The starting design was a nanobody directed at a HigA-family addiction module antidote protein from Rhodospirillales, possibly a single domain of it.

Target sequence: MARMGRRMHPGRVLREEYMEPMRLDATGLAQALGVPPSQIAPVIEDQGPMTSDLALRLARCFRTSPQFWLGLQTAYDLATTQARFGAEIEARVQPLAA

Starting nanobody: QVQLVESGGGSVQAGGSLRLSCVASGDTGDTYSVGWFRQAPGKEREGVAALWVIDGETYYADSVKGRFTVSLDNAKNTVYLQMNSLKPEDTALYYCAAGELLRGRRNIFASMDYWGQGTQVTVSA

Structure prediction before any mutation:
């Protein structure tokens, strides 16, 4: 499992590194992205989902890679799922024979 | 609290190679950038190579592009700097650094929060 870069939800990055410095609220961001506010609000609130469509729009809007946004969500979800269900998954699921 | 310990420094002839390693320990879950800096005597510390943890995007100083490679083994919390075609002007104390802030629109070299003690690299003519 990756040891670095696993705790920060993309919503926190979006709020603290992009929206707050630009004085941009959820309505303004939705307008900039060309989506209804209902599509971006869950991400802003750390509830997901970070879809590929949103990642491409955010990458364009903020001049990042789309992999940046998807990677944040993936790392967060894996770490959260591993912490909550990892032992159960290892007990219930075995590697298939090669 | 992240601790960084460098190793792999030493003396080498011009044209040679060295590989620096940096092991991160402590609470690294909020670490999103890692990189290498160097400081020669009488000069300011400068960024050499860095990467974003999430997407692996790398950045290099112009003076080292094509010769140095930064990489991360995130399973081992270990950052590497492969230095090839070394020149006497690469002689410096090399520091590992790590950052917690994500700055998609800022210079990655300006975002470092934690620093190692440094490892000496000396390149003879």
């Amino acid at each position: 499992m990756a040891r670095m870069g696993r705790r920060m939800h993309p919503g926190r990055v979006l709020r603290e590194e992009y929206m707050e410095p630009m004085r941009l609220d959820a309505t303004g961001l939705a307008q900039a992205l060309g989506v209804p506010p209902s599509q971006i609000a869950p991400v802003i609130e750390d509830q997901g989902p970070m879809t590929s469509d949103l990642a491409l729009r955010l990458a364009r809007c903020f001049r990042t890679s789309p992999q940046f946004w998807l990677g944040l969500q993936t790392a967060y979800d894996l770490a959260t799922t591993q912490a909550r269900f990892g032992a159960e998954i290892e007990a219930r699921v075995q590697p298939l024979a090669a | 609290q992240v601790q960084l310990v460098e190793s792999g420094g030493g003396s080498v002839q011009a044209g040679g190679s060295l590989r620096l390693s940096c092991v991160a320990s402590g609470d690294t879950g909020d670490t999103y950038s890692v990189g290498w800096f160097r400081q020669a005597p009488g000069k300011e510390r400068e960024g050499v190579a860095a990467l974003w943890v999430i997407d692996g995007e790398t950045y290099y100083a112009d003076s080292v592009k094509g010769r140095f490679t930064v990489s991360l083994d995130n399973a081992k919390n270990t950052v590497y700097l492969q230095m090839n075609s070394l020149k006497p002007e690469d002689t410096a104390l090399y520091y590992c650094a790590a950052g917690e802030l994500l700055r998609g629109r800022r210079n990655i070299f300006a975002s470092m929060d934690y620093w190692g003690q440094g490892t000496q690299v000396t390149v003879s003519a």

Numbering runs sequentially along each chain and follows no antibody scheme. The structures and binding effects described here, however plausible, were all computed, never measured.

The nanobody's CDR1 lay along the target's N-terminal loop, pairing backbone to backbone with G5 through R7, while binder D27 and D30 formed salt bridges with target R7. Binder V34, V53 and nearby framework residues gathered around target M4. CDR2 met the target between S65 and L72, and L102 in CDR3 rested against target M8, V13 and F68.

## Mutant 1

What Y32L and R105K did to predicted binding was weaken it sharply, leaving no reliable pose. Binder Y32 had lain against target G5, M8 and L72 and hydrogen-bonded to the backbone of R6 through M8, which leucine's side chain cannot do. R105 had only grazed target Y18, making Y32L the likelier cause.

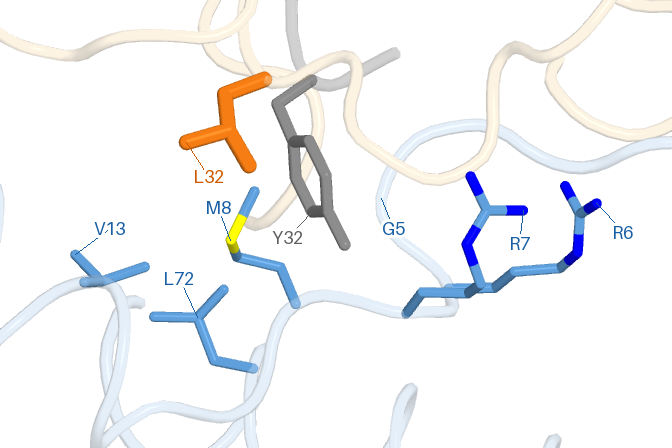
Y32L near target R6, R7, M8 and L72, with the old side chain gray, the new one orange and target residues blue. Only one of the repeated predictions is pictured each time, with dashes for its possible hydrogen bonds; the text follows the consensus of the predictions, so the two can differ.

## Mutant 2

When the binder took on T28L, D30P, D55V and G104N, its modelled engagement was severely impaired. No dependable structure emerged. The first three substitutions removed polar groups that had held the target's R3 backbone, R7 and S65, respectively, while G104 had lacked a stable contact. The blame could not be divided.

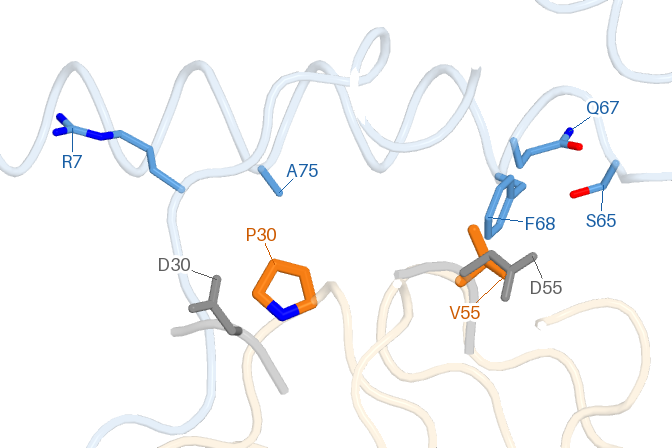
D55V and D30P with target R7, S65 and Q67.

## Mutant 3

The mutant with T28H, Y32I, V34N and L101F was predicted to be a much weaker binder than the start, and its placement was uncertain. It gave up the tyrosine and the threonine that bonded to the target's backbone, and put a polar amide where valine had met target M4. L101 had merely brushed target E17.

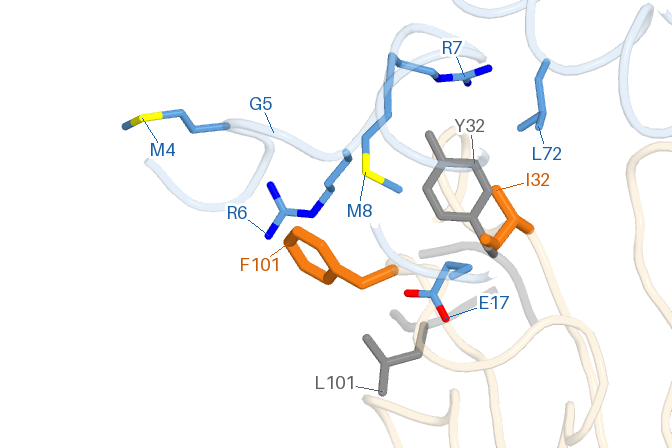
Y32I and L101F with target M8, E17 and L72.

## Mutant 4

The thing to know about G29E and T31V was that they strengthened the computed interaction. Binder E29 kept glycine's backbone pairing, added packing against target A2 and R6, and formed salt bridges with R6 and R7. V31, like threonine, touched target M4 and paired with G5.

Elsewhere, binder D27 lost its bridge to target R7, D30 its packing there and Y32 its bond to R6, while N74 gained contact with R3. An acid suits this arginine-rich loop and plausibly drove the gain, though neither substitution was tested alone. This mutant became the current lead.

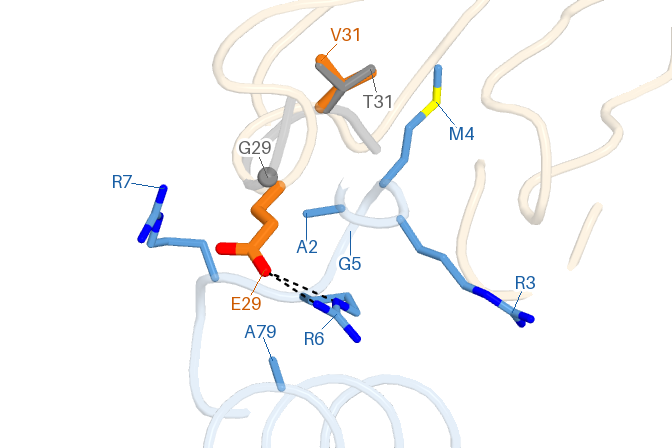
G29E and T31V beside target M4, G5, R6 and R7.

## Mutant 5

Predictions placed T28P, D30E, Y32I and R105P far below the current lead, without a credible pose. In the lead, binder T28 bonded to the target's A2 backbone, D30 paired with R7, Y32 lay against M8, and R105 reached Y18 and F68. All were disturbed at once, and the prolines may also have constrained the loops.

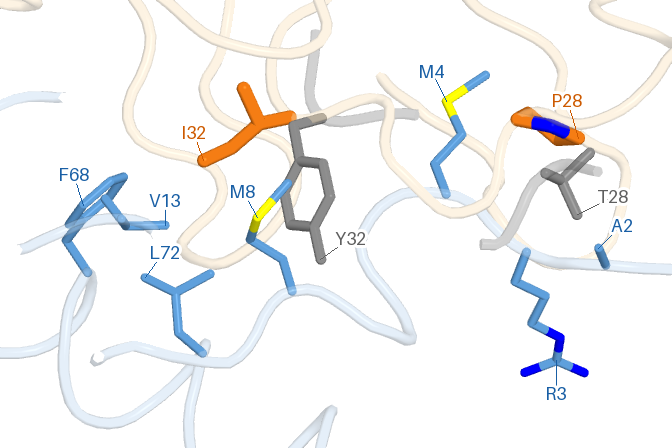
Y32I and T28P near target A2, M8 and L72.

## Mutant 6

V34G weakened predicted binding and was set aside. Valine had pressed against target M4, whereas glycine made no lasting contact. Lost nonpolar packing may have mattered in this background.

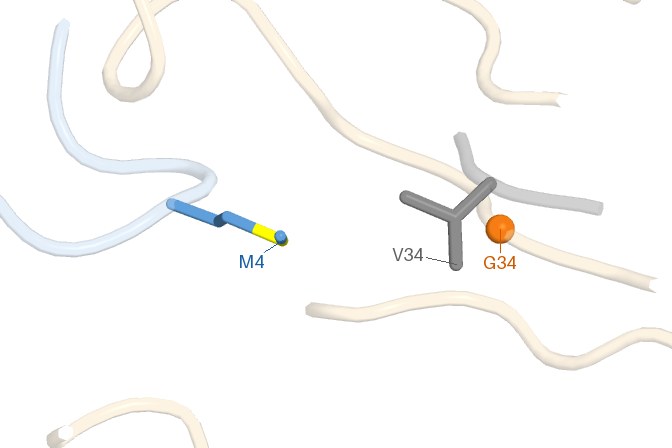
V34G beside target M4.

## Mutant 7

With D55Y, engagement was expected to be greatly impaired, and the binder could not be placed reliably. Aspartate had hydrogen-bonded to target S65 while touching F68. A bulky ring probably could not reproduce that short polar link.

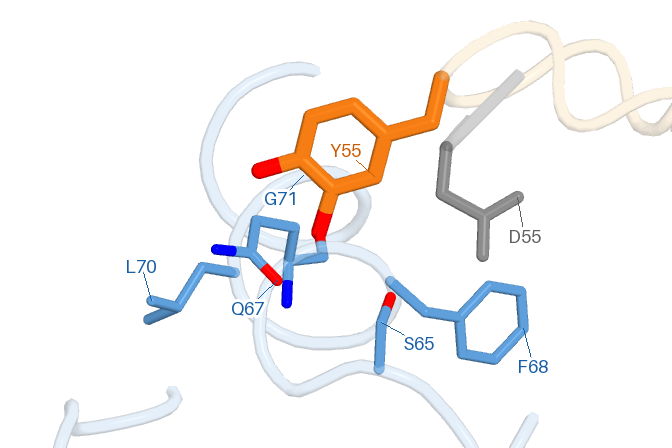
D55Y near target S65, Q67 and F68.

## Mutant 8

The mutant carrying W52N, L102A, G104H and N107D was modelled as a stronger binder than the current lead, and replaced it. Binder G104 had offered only a backbone bond to target E17. H104 bonded through its backbone to Y18 and settled against T64 and F68. A102 touched target V13 in place of leucine's contacts with M8 and E17. Binder R103 gained packing on target Y18, while R105 left F68.

N52 only skimmed target F68, and neither W52 nor either residue at 107 held a stable contact. A better CDR3 fit seemed likely, but no single substitution could be credited.

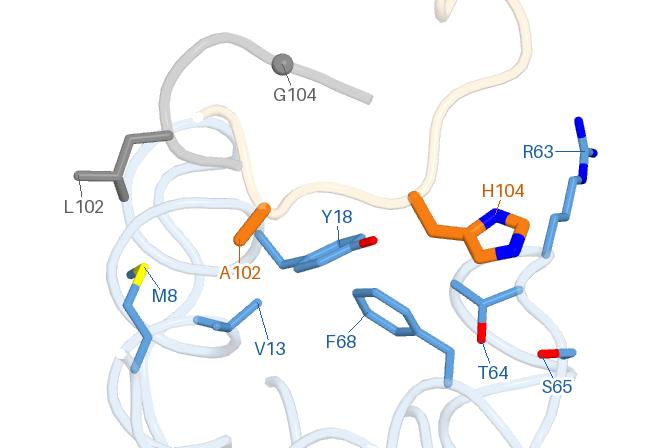
L102A and G104H near target V13, Y18, T64 and F68, with the old binder laid onto the new pose.

## Mutant 9

Y32Q greatly weakened the predicted interaction, and no trustworthy pose remained. This isolated the loss of the tyrosine. Glutamine can hydrogen-bond, but apparently could not both cover target G5, M8 and L72 and reach the backbone of R7 and M8.

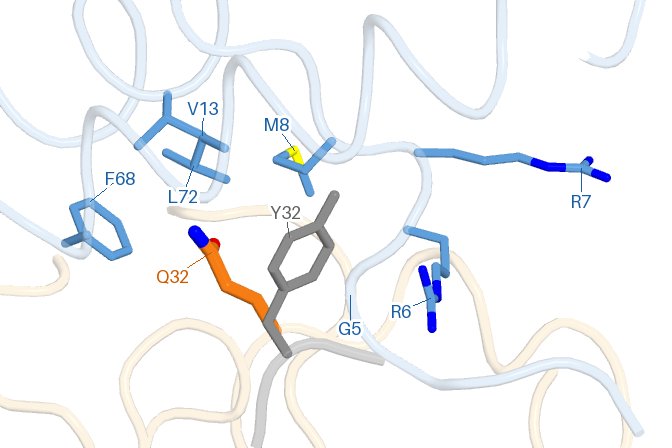
Y32Q among target G5, R7, M8 and L72.

## Mutant 10

Y32L, D55Y, L101Y and R103T together fell far below the current lead in predicted binding, with no settled pose. Besides changing binder Y32 and including the already unfavorable D55Y, they removed an arginine that lay along target E17 and Y18. L101's contact had been marginal.

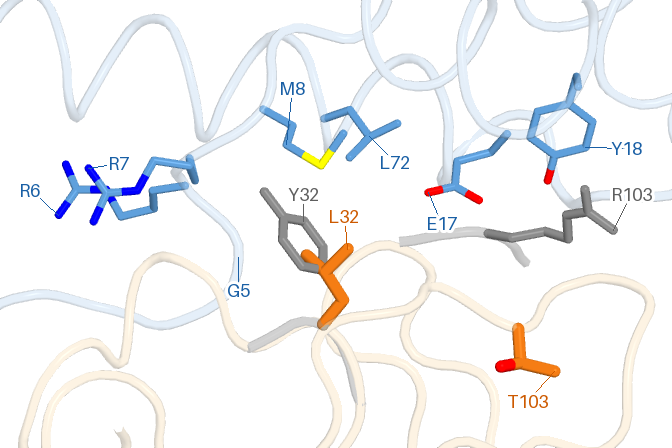
Y32L and R103T near target M8, E17 and Y18, with the mutant laid onto the earlier design's pose.

## Mutant 11

What D55E did to computed binding was weaken it greatly. Glutamate kept the charge, the bond to target S65 and the contact with F68, but lost Q67. Farther away, binder E29, A102 and R103 lost packing on target R6, V13 and Y18, respectively. The extra methylene may have nudged the whole binder, suggesting that length mattered here.

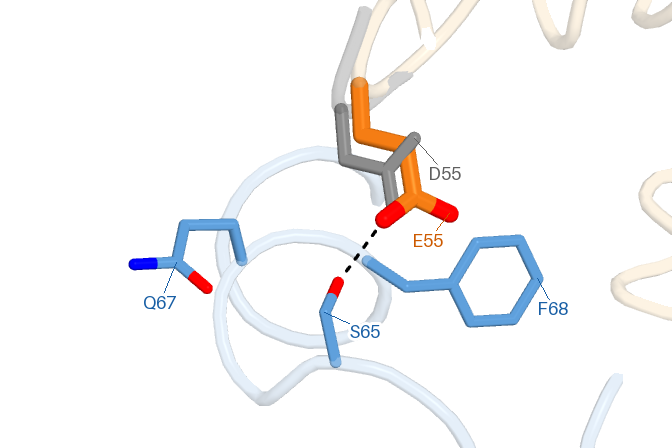
D55E with target S65, Q67 and F68.

## Mutant 12

Once the binder took on N52R, its predicted engagement was badly impaired and its position unresolved. Asparagine had scarcely reached target F68, so lost contacts did not explain this. Size alone was a poor explanation, since tryptophan had once sat here, but positive charge may have been unwelcome.

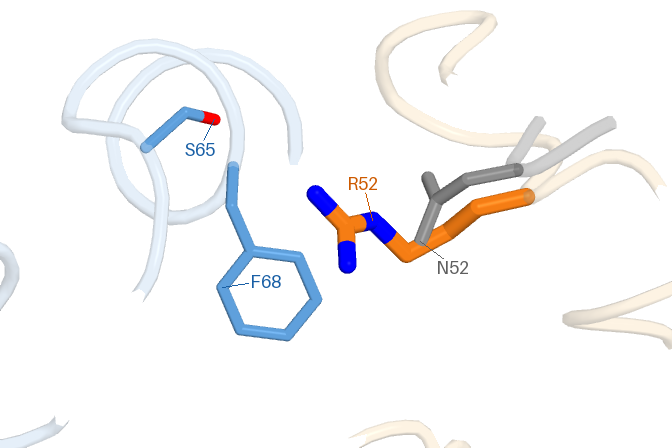
N52R near target S65 and F68.

## Mutant 13

The V34Y mutant was predicted to bind much more weakly than the current lead. Tyrosine did not keep valine's contact with target M4, and the pose shifted. Binder T28 lost its bond to target A2, and E29 lost A2 and G5 while gaining a backbone bond to R7. The ring probably crowded the site.

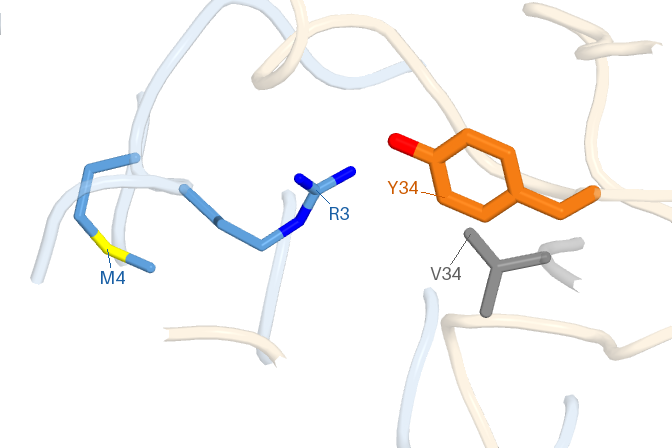
V34Y beside target R3 and M4.

## Mutant 14

T28A, V31S, Y32F and R103F sharply weakened the modelled interaction, yielding no convincing complex. Hydroxyls that had bonded to the target's backbone disappeared from binder positions 28 and 32, while the side chains against target M4 and E17 also changed. Keeping a ring at 32 was not enough in this combination.

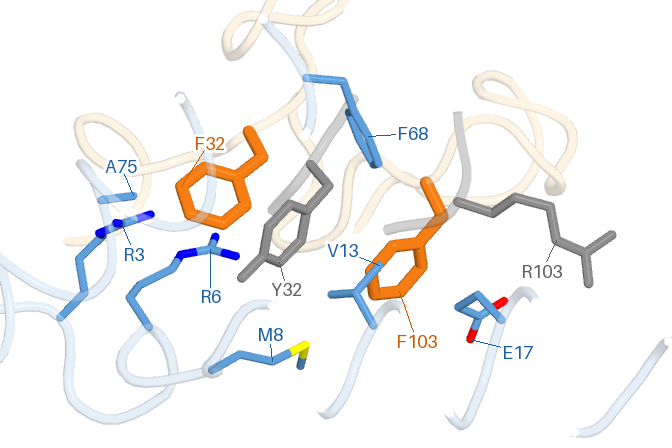
Y32F and R103F near target M8, E17 and F68.

## Mutant 15

V34G, now built on the lead from mutant 8, came out above it in predicted binding and became the current lead. As in mutant 6, the contact with target M4 vanished, so contacts did not explain the reversal. The intervening CDR2 and CDR3 substitutions may have changed the value of space or flexibility here.

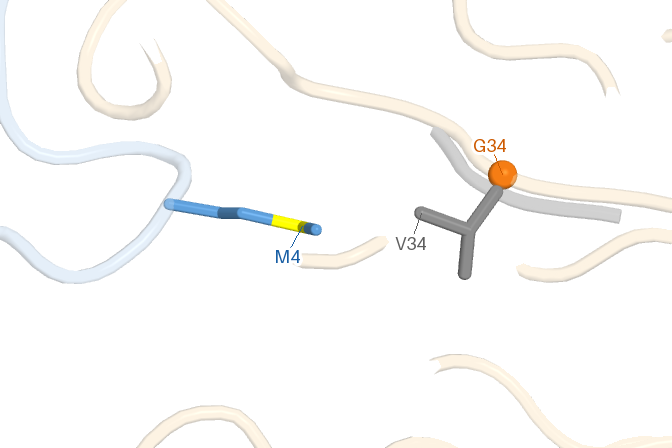
V34G next to target M4.

## Mutant 16

Together, V31M, Y32E, N52R and I54L cut predicted binding steeply and left the pose undetermined. They replaced the tyrosine, repeated the unfavorable N52R, and reshaped the binder's nonpolar contacts: V31 with target M4, and I54 with G5, F68, G71 and L72. Their separate effects were unknown.

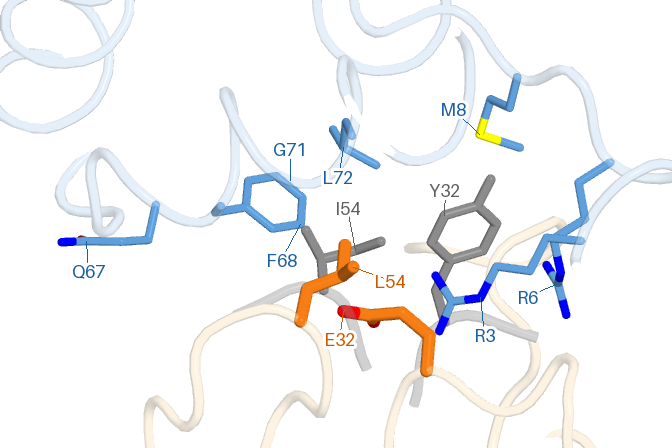
I54L and Y32E near target M8, F68, G71 and L72.

## Mutant 17

With D30E, Y32R, N52D and A102V, engagement was expected to be heavily impaired, and no firm pose was found. Arginine brought positive charge to tyrosine's place beside target R7 and M8, a plausible cause. The substitutions also lengthened the acid facing target R7, added charge near F68 and enlarged the residue against V13.

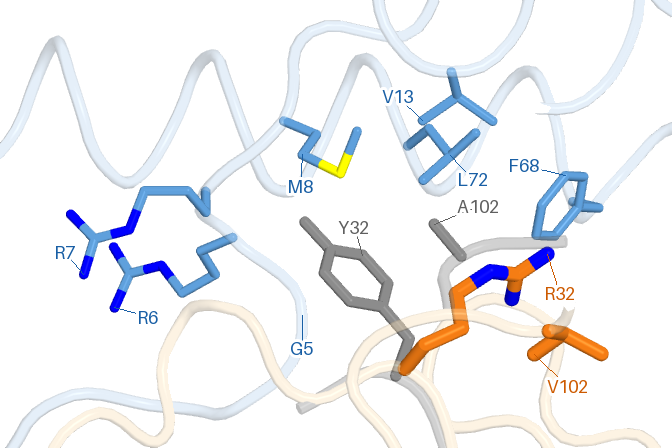
Y32R and A102V near target R7, M8 and V13, with the mutant laid onto the earlier design's pose.

## The resulting design

The best design overall was mutant 15, carrying G29E, T31V, V34G, W52N, L102A, G104H and N107D. It was predicted to bind far better than the start, with a confidently modelled interface.

Final nanobody: QVQLVESGGGSVQAGGSLRLSCVASGDTEDVYSGGWFRQAPGKEREGVAALNVIDGETYYADSVKGRFTVSLDNAKNTVYLQMNSLKPEDTALYYCAAGELARHRRDIFASMDYWGQGTQVTVSA

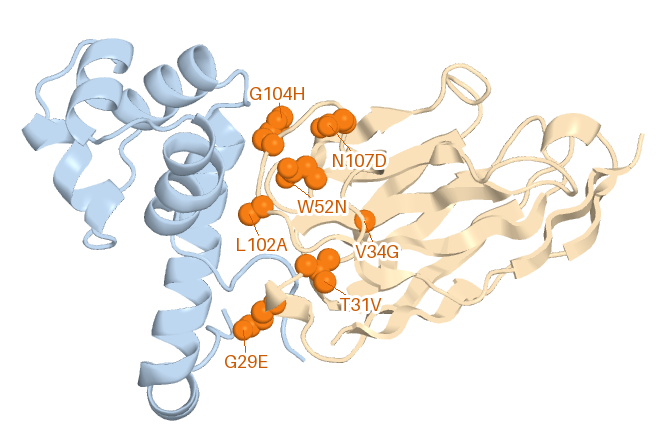
The whole final complex, with the target pale blue, the binder pale orange and side chains that differ from the start as orange spheres.

## What the target wants

The predictions favored a CDR1 paired with the backbone of target G5 through R7, with acids at binder 29 and 30 facing the arginines. They favored tyrosine at 32, combining nonpolar packing with backbone hydrogen bonds. Every mutant lacking it fared far worse, although only Y32Q was tested alone.

In CDR2 they favored the short aspartate at 55 against target S65, beside I54 on the F68 and L72 patch. Binder V31, V53 and L72 gave target M4 nonpolar company. In CDR3, the preferred combination put a small A102 against target V13, R103 in a salt bridge with E17, and H104 against T64 and F68.

The predictions disfavored glutamate or tyrosine at binder 55, arginine at 52 and tyrosine at 34. Glycine at 34 was favored only after the CDR2 and CDR3 changes, so its value appeared to depend on the rest of the design.